Target, a TPR protein from Treponema (possibly one domain of it): MRNNKFLKSVFILNFVFGLSFAVYSQEKPDALKLYRNGRSLDSIGRRDDARKAYSEAISICRSELSLNPKNMDSYAVYTWCLFRLGRYKDTEIACNDALKVSRDARIIETLGEASFYLGNYKESLRNMENYIDMAPNGERISVAHFFVGEIYRIMGKYNKADIAYSIAVHLEPGNGLWWYRLGIVREAAGEKRSALDAFQAALRIWPDYKDAIEAVKRIRI

Starting minibinder: MPPFAKLLLSPLSSFNFPDDEEGKDLKRIEKRLLKFAEEHGDEKLFKIFLRGFEKLVKKFKKK

Here is the predicted structure of the unmutated complex.
């Protein structure tokens, strides 16, 4: 029997609080919470702490998949964490493993992003098109359209890139980078007025956006 | 205009977009979709872009 019967007053409450705090601190592993913590840490520039959170989430996902190899939520968080660590080849492998289990839209979208950063633009485009087709109201639909824009910009297909980026920025108008990229493809297509409008939209969202400031300065109507 | 493009865009073509910034971009998307279809564009890709455009028009109409 523990020698802490005093805890019902000061010591018992402090010891019980310590046990409750320890139990709370040892709460059931939650890979999604760790992933979200990592994203928050990244957003404030705490990259090393974010990477630690992603790595811990990966460890949890591996344990979950060992117990249930069909757990698509574990695969999703696992592949998201690998992606955020810049481990794009590992992301591709894990996505392909996950797709052997189930055709999951989250995995298809993640594979599309990983394929893009691996330079596999044909495969990236195919996966983004598949995501838009199967999940037109999915949480990352605007991101999928943005990546379609990125691929066509790299290919020099500026009219197609304009369509894709225009869809993306009007689905999620608060992204300064996306408005900037729209401006870039409009400028490359010789459409100076509409390019300037896109660069100015980028600056309304992100007034200190150096690249967009320089773009406005260089465009003479 | 290819028959599939006319069929898919026709429900949207009666909408008069206002001259604000969003309305101008909606007009630009429509014009580019039509040109993409006329240039013998990939039917799958056209349908993907059309889905995005339809979503924007629906969002705009709710304003």
């Amino acid at each position: 029997m523990r020698n802490n019967k005093f805890l019902k007053s000061v010591f018992i409450l402090n010891f019980v609080f310590g046990l409750s705090f320890a139990v709370y601190s040892q709460e059931k592993p939650d890979a999604l919470k760790l992933y979200r913590n990592g994203r928050s840490l990244d957003s404030i520039g705490r990259r090393d702490d974010a990477r630690k959170a992603y790595s811990e989430a990966i460890s949890i996902c591996r344990s979950e998949l060992s117990l249930n190899p069909k757990n698509m939520d574990s695969y999703a968080v696992y592949t998201w964490c690998l992606f955020r660590l810049g481990r794009y080849k590992d992301t591709e492998i894990a996505c392909n493993d996950a797709l052997k289990v189930s055709r999951d839209a989250r995995i298809i979208e993640t594979l599309g992003e990983a394929s893009f950063y691996l330079g596999n633009y044909k495969e990236s485009l195919r996966n983004m098109e598949n995501y838009i087709d199967m999940a037109p109201n999915g949480e990352r639909i605007s991101v999928a359209h943005f990546f379609v824009g990125e691929i066509y910009r790299i290919m020099g297909k500026y009219n197609k890139a304009d369509i894709a980026y225009s869809i993306a920025v009007h689905l999620e108008p608060g992204n300064g980078l996306w408005w900037y990229r729209l401006g870039i493809v409009r400028e490359a297509a010789g459409e100076k007025r509409s390019a300037l409008d896109a660069f100015q939209a980028a600056l309304r969202i992100w007034p200190d956006y150096k690249d967009a400031i320089e773009a406005v300065k260089r465009i003479r109507i | 205009m290819p028959p599939f493009a006319k069929l898919l865009l026709s429900p949207l073509s009666s909408f008069n977009f206002p001259d604000d910034e969003e309305g101008k971009d909606l007009k630009r998307i429509e014009k580019r979709l039509l040109k993409f279809a006329e240039e013998h564009g990939d039917e799958k890709l056209f349908k993907i872009f059309l889905r995005g455009f339809e979503k924007l028009v629906k969002k705009f109409k709710k304003k």

The site was a mostly helical surface, with hydrophobic Ile163, Ile167 and Leu171 bordered by charged residues such as Asp133, Lys160, Asp162 and Arg186. The binder met it with helices 2 and 3. Below, residues numbered up to 63 are the binder's and higher ones are the target's. All structures and outcomes here were computed, not measured.

Once E22D+R28E+K59R was introduced, predicted binding was about level with the starting design, which remained the baseline. Position 22 let go of His170, and position 28 lost its salt bridges to Asp162 and Glu191. Arg59 added contact with Leu171, which may have compensated.

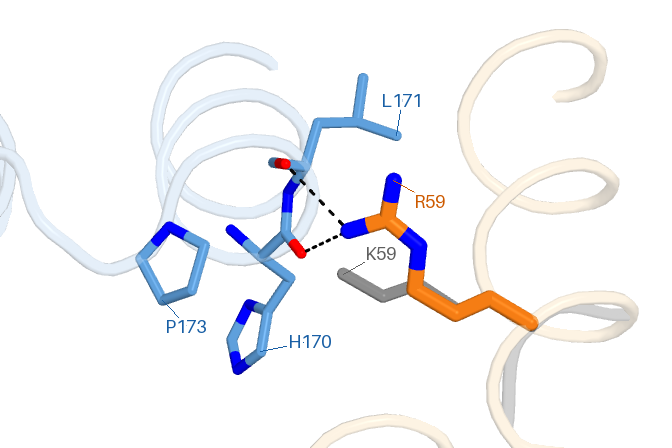
K59R near target His170 and Leu171, with the old side chain gray, the new one orange and target residues blue. Here and below, any dashes link polar atoms that lie close in one sampled model; the text counts only contacts that most of the models share.

With D25N+F36H+F49L, the binder was expected to bind far less tightly. Neutral Asn25 gave up the salt bridge to Arg186 and the hydrogen bond to His170. His36 stayed against Lys160, while Leu49 traded Lys160 for Ile167. Both the lost charge and the smaller side chain at 49 could have mattered.

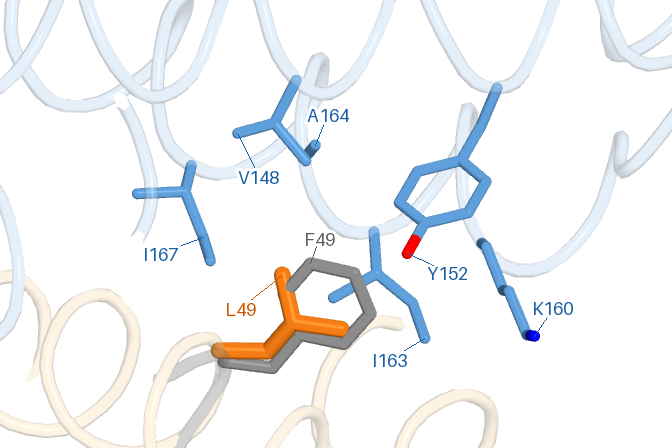
F49L among target Lys160, Ile163, Ala164 and Ile167.

Computationally, R28A+L45I+F49L compared unfavorably with the baseline. Ala28 made no lasting contact, Ile45 swapped Lys160 for Glu129, and Leu49 again left Lys160. Since removing Arg28 had been tolerated earlier, suspicion fell on the changes around Lys160, whose long aliphatic stem offers a surface for hydrophobic packing.

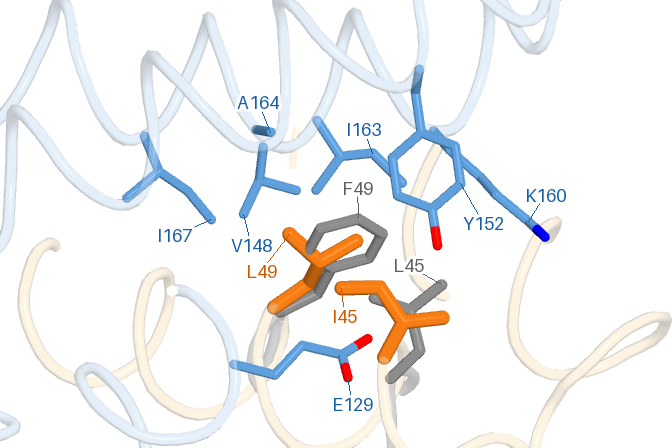
F49L and L45I near target Glu129, Tyr152, Lys160 and Ile163.

For H40E+L56V, the predicted verdict was an improved binder, and it became the baseline. Loop residue His40 had no stable partner, whereas Glu40 formed a salt bridge with Lys160. The smaller Val56 retained leucine's contacts with Ile167, His170 and Leu171. The new charge pair was a plausible source of the gain, though neither mutation was tested alone.

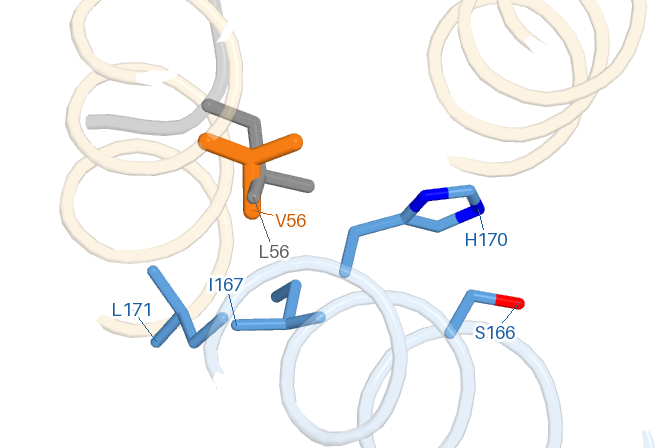
L56V beside target Ile167, His170 and Leu171.

For F49E+R51L+K55L, predicted binding was far lower. The variant could not be placed reliably on the target, so only the old contacts offered clues. Glu49 would put a charge against nonpolar Ile163 and Ala164. The leucines could reproduce neither Arg51's salt bridge to Asp133 nor Lys55's hydrogen bond to Asn137.

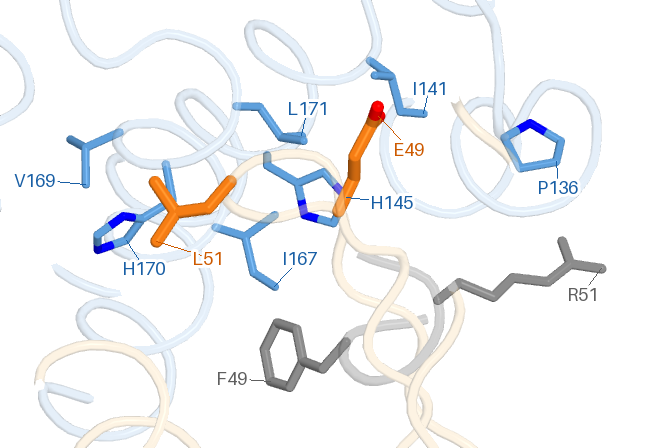
F49E and R51L, with the variant laid onto the earlier design's pose and target Pro136, Ile141, His145 and Ile167 drawn.

Once K44L+V56H+K59L was introduced, the binder was predicted to be much weaker, and its position on the target was uncertain. Lys44 had only grazed Asn130, and Lys59 had rested on Leu171. A bulkier, polar histidine may have fitted poorly where Val56 met Ile167 and Leu171.

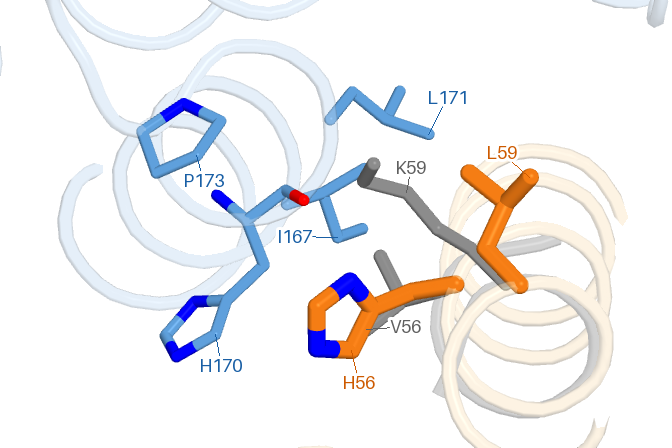
V56H and K59L with target Ile167, His170, Leu171 and Pro173.

With K35Y+R51N+K59H, the binder was expected to bind less tightly. Position 35 stayed marginal to Asn159. Short, neutral Asn51 lost the salt bridge and backbone hydrogen bond to Asp133, and His59 only brushed Leu171. Both substitutions probably cost useful reach.

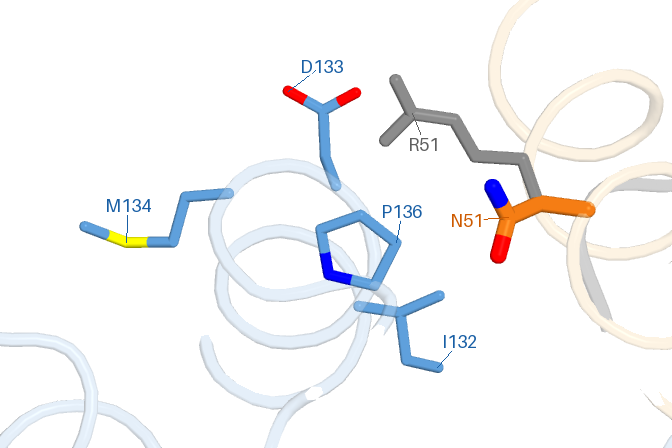
R51N near target Asp133 and Pro136.

Computationally, I29T+F46L bound comparably to the baseline and was not kept. Thr29 stayed against Ser166 and added a hydrogen bond to it, while position 46 had no persistent target contact either way. Small losses elsewhere, including Leu33's contact with Ile163, may have offset the new bond.

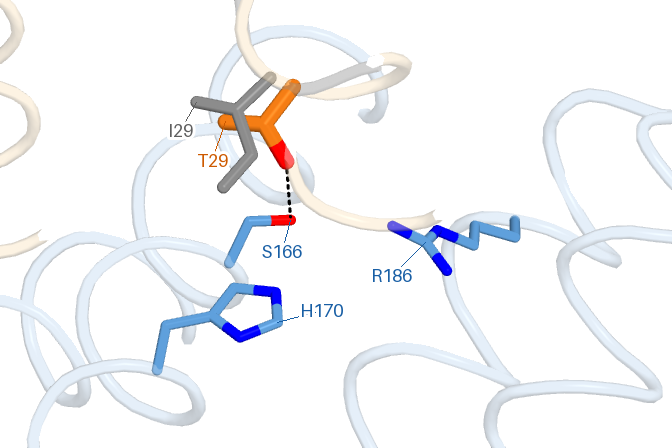
I29T near target Ser166, His170 and Arg186.

F36M+L45A+V56L was judged an equivalent binder in the predictions, leaving the baseline unchanged. Met36 covered Lys160 and Ile163 as phenylalanine had, and Leu56 had the same partners as valine. Ala45 largely withdrew from Tyr152 and Lys160, perhaps balanced by new salt bridges from Asp42 to Lys160 and Lys44 to Glu129.

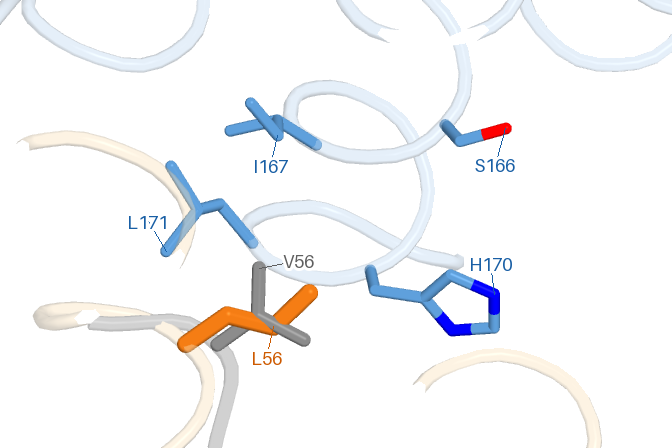
V56L beside target Ile167, His170 and Leu171.

For K35R+K47D+F49Y, predicted binding was steady, and the baseline stood. Positions 35 and 47 contributed little contact before or after. Tyr49 kept phenylalanine's partners, reached Val148 and Ile167, and hydrogen bonded to the Lys160 backbone, but Glu40's salt bridge disappeared. The pocket appeared to accept either aromatic ring.

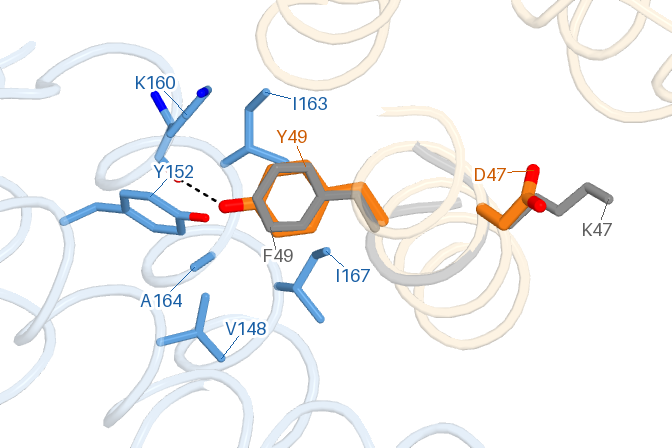
F49Y and K47D, with target Val148, Lys160, Ile163 and Ile167 drawn.

Once E22Q+G52P+K55E was introduced, the modelled binder became far weaker, with no dependable binding arrangement. Glu22 had only skimmed His170. Proline at 52 likely distorted helix 3 where glycine had passed close to His145 and Ile167. Glu55 also reversed the charge of a lysine that had bonded to Asn137 and lain along Ile141 and Leu171.

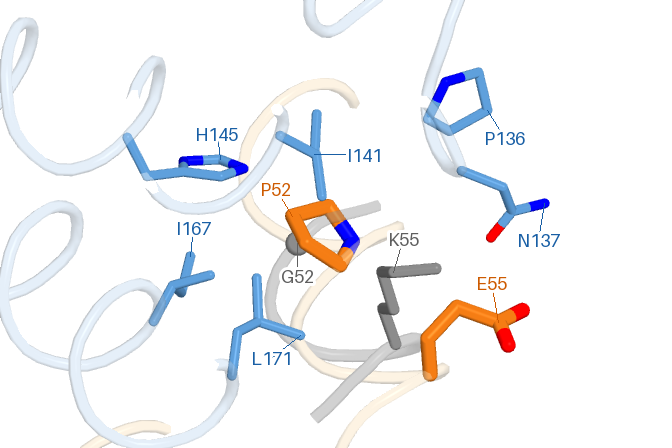
K55E and G52P near target Asn137, Ile141, His145 and Ile167.

With R32L+L34E+G41N, the binder was expected to bind more tightly, and this became the baseline. Leu32 kept the packing against Asp162 and Ile163. It gave up arginine's salt bridges to Asp162 and Glu191, but also removed a positive charge near Arg186. Meanwhile Arg28 engaged Asp162, Arg186 and Ser194, so relief of crowded positive charge may have helped. Positions 34 and 41 stayed off the target, though indirect effects were possible.

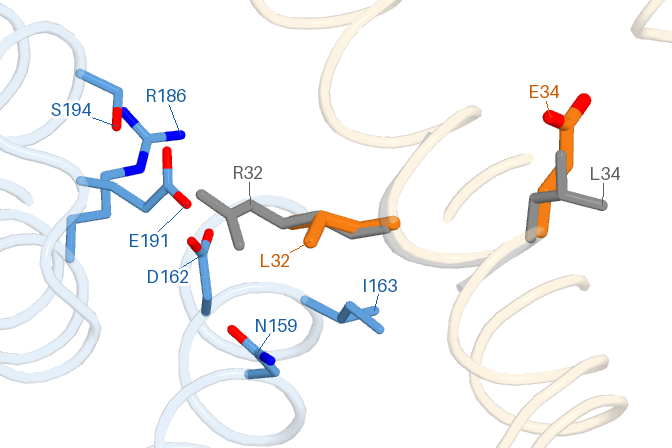
R32L and L34E, with target Asp162, Ile163, Arg186 and Glu191 drawn.

Computationally, I29T+E30I+L33I compared favorably with the baseline and replaced it. Positions 29 and 33 kept their respective partners, Ser166 and Ile163, and position 30 still made no stable contact. Lys44 gained a salt bridge to Glu129, far from the mutations. These contacts did not clearly explain the gain, especially as I29T had appeared in a neutral variant earlier.

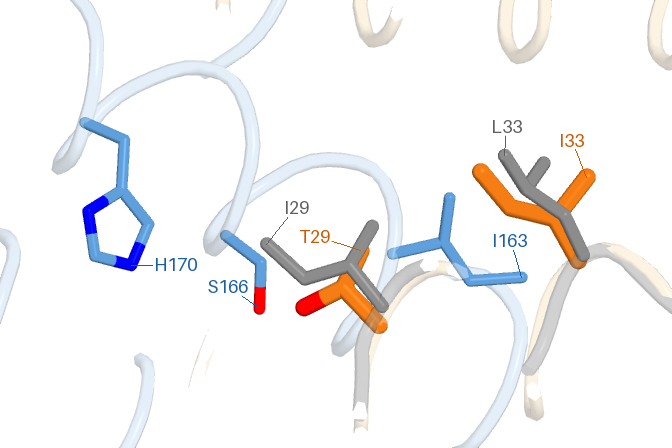
I29T and L33I near target Ile163, Ser166 and His170.

For T29V+L32I+I33A, the predicted verdict was an impaired binder. Val29 added contact with Ile163, and Ile32 exchanged Asp162 for Asn159. Ala33 was left scarcely reaching Ile163, so thinner cover over that hydrophobic residue was one likely cost.

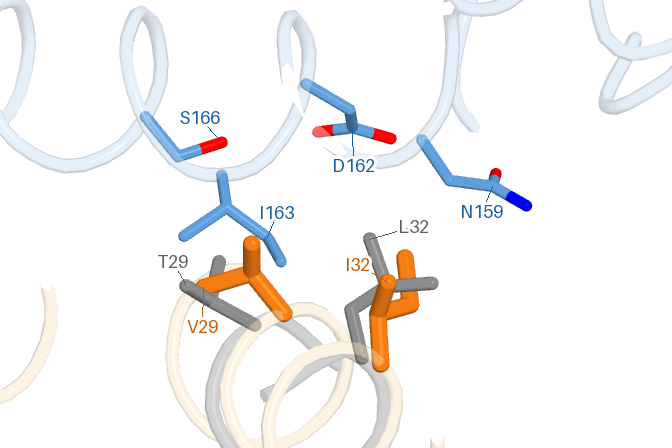
L32I and T29V near target Asn159, Asp162, Ile163 and Ser166.

For L32K+E40Q+G52Q, predicted binding was much lower. Lys32 restored salt bridges to Asp162 and Glu191, but returned a positive charge beside Arg28. Gln40 lost the pairing with Lys160, and Lys44 lost Glu129. Gln52 gained contacts with Pro136, Ile141, His145 and Ile167, yet its bulk may have hindered the close approach of helix 3.

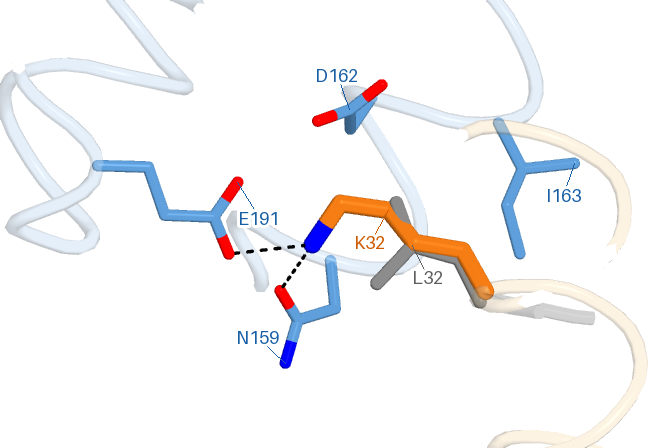
L32K near target Asn159, Asp162, Ile163 and Glu191.

The best design carried I29T+E30I+R32L+L33I+L34E+H40E+G41N+L56V. It was predicted to bind far better than the start, with a confidently modelled interface.

Its sequence: MPPFAKLLLSPLSSFNFPDDEEGKDLKRTIKLIEKFAEEENDEKLFKIFLRGFEKVVKKFKKK

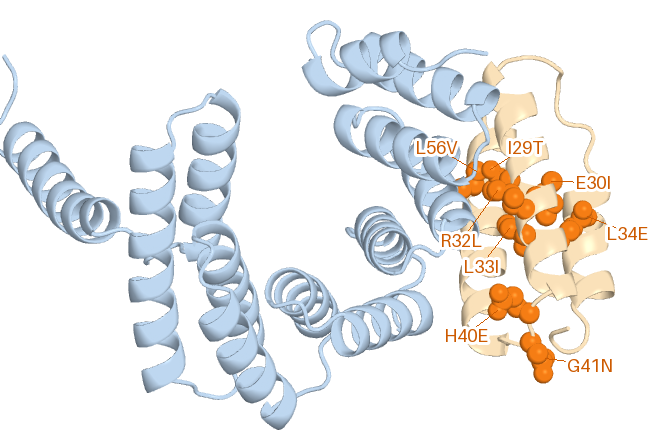
The whole final complex, with the target pale blue, the binder pale orange and side chains that differ from the start as orange spheres.

Overall, the predictions favored hydrophobic cover over target Ile163, Ala164, Ile167 and Leu171, and along the stem of Lys160. On the binder, that meant phenylalanine or tyrosine at 49, leucine at 32, isoleucine or leucine at 33, phenylalanine or methionine at 36, and valine or leucine at 56. Ile48 against Ile132 was present throughout but untested.

Around that core, the favored designs matched the target's polar groups: Asp25 with Arg186 and His170, Glu40 with Lys160, Arg51 with Asp133, and Lys55 with Asn137. Arg28 and Lys44 also formed salt bridges, although Arg28 proved replaceable in one combination.

The predictions argued against leucine or glutamate at 49, histidine at 56, proline or glutamine at 52, a positive charge at 32, and removing the charges at 25, 51 or 55. Since every variant combined mutations, these preferences remain inferences.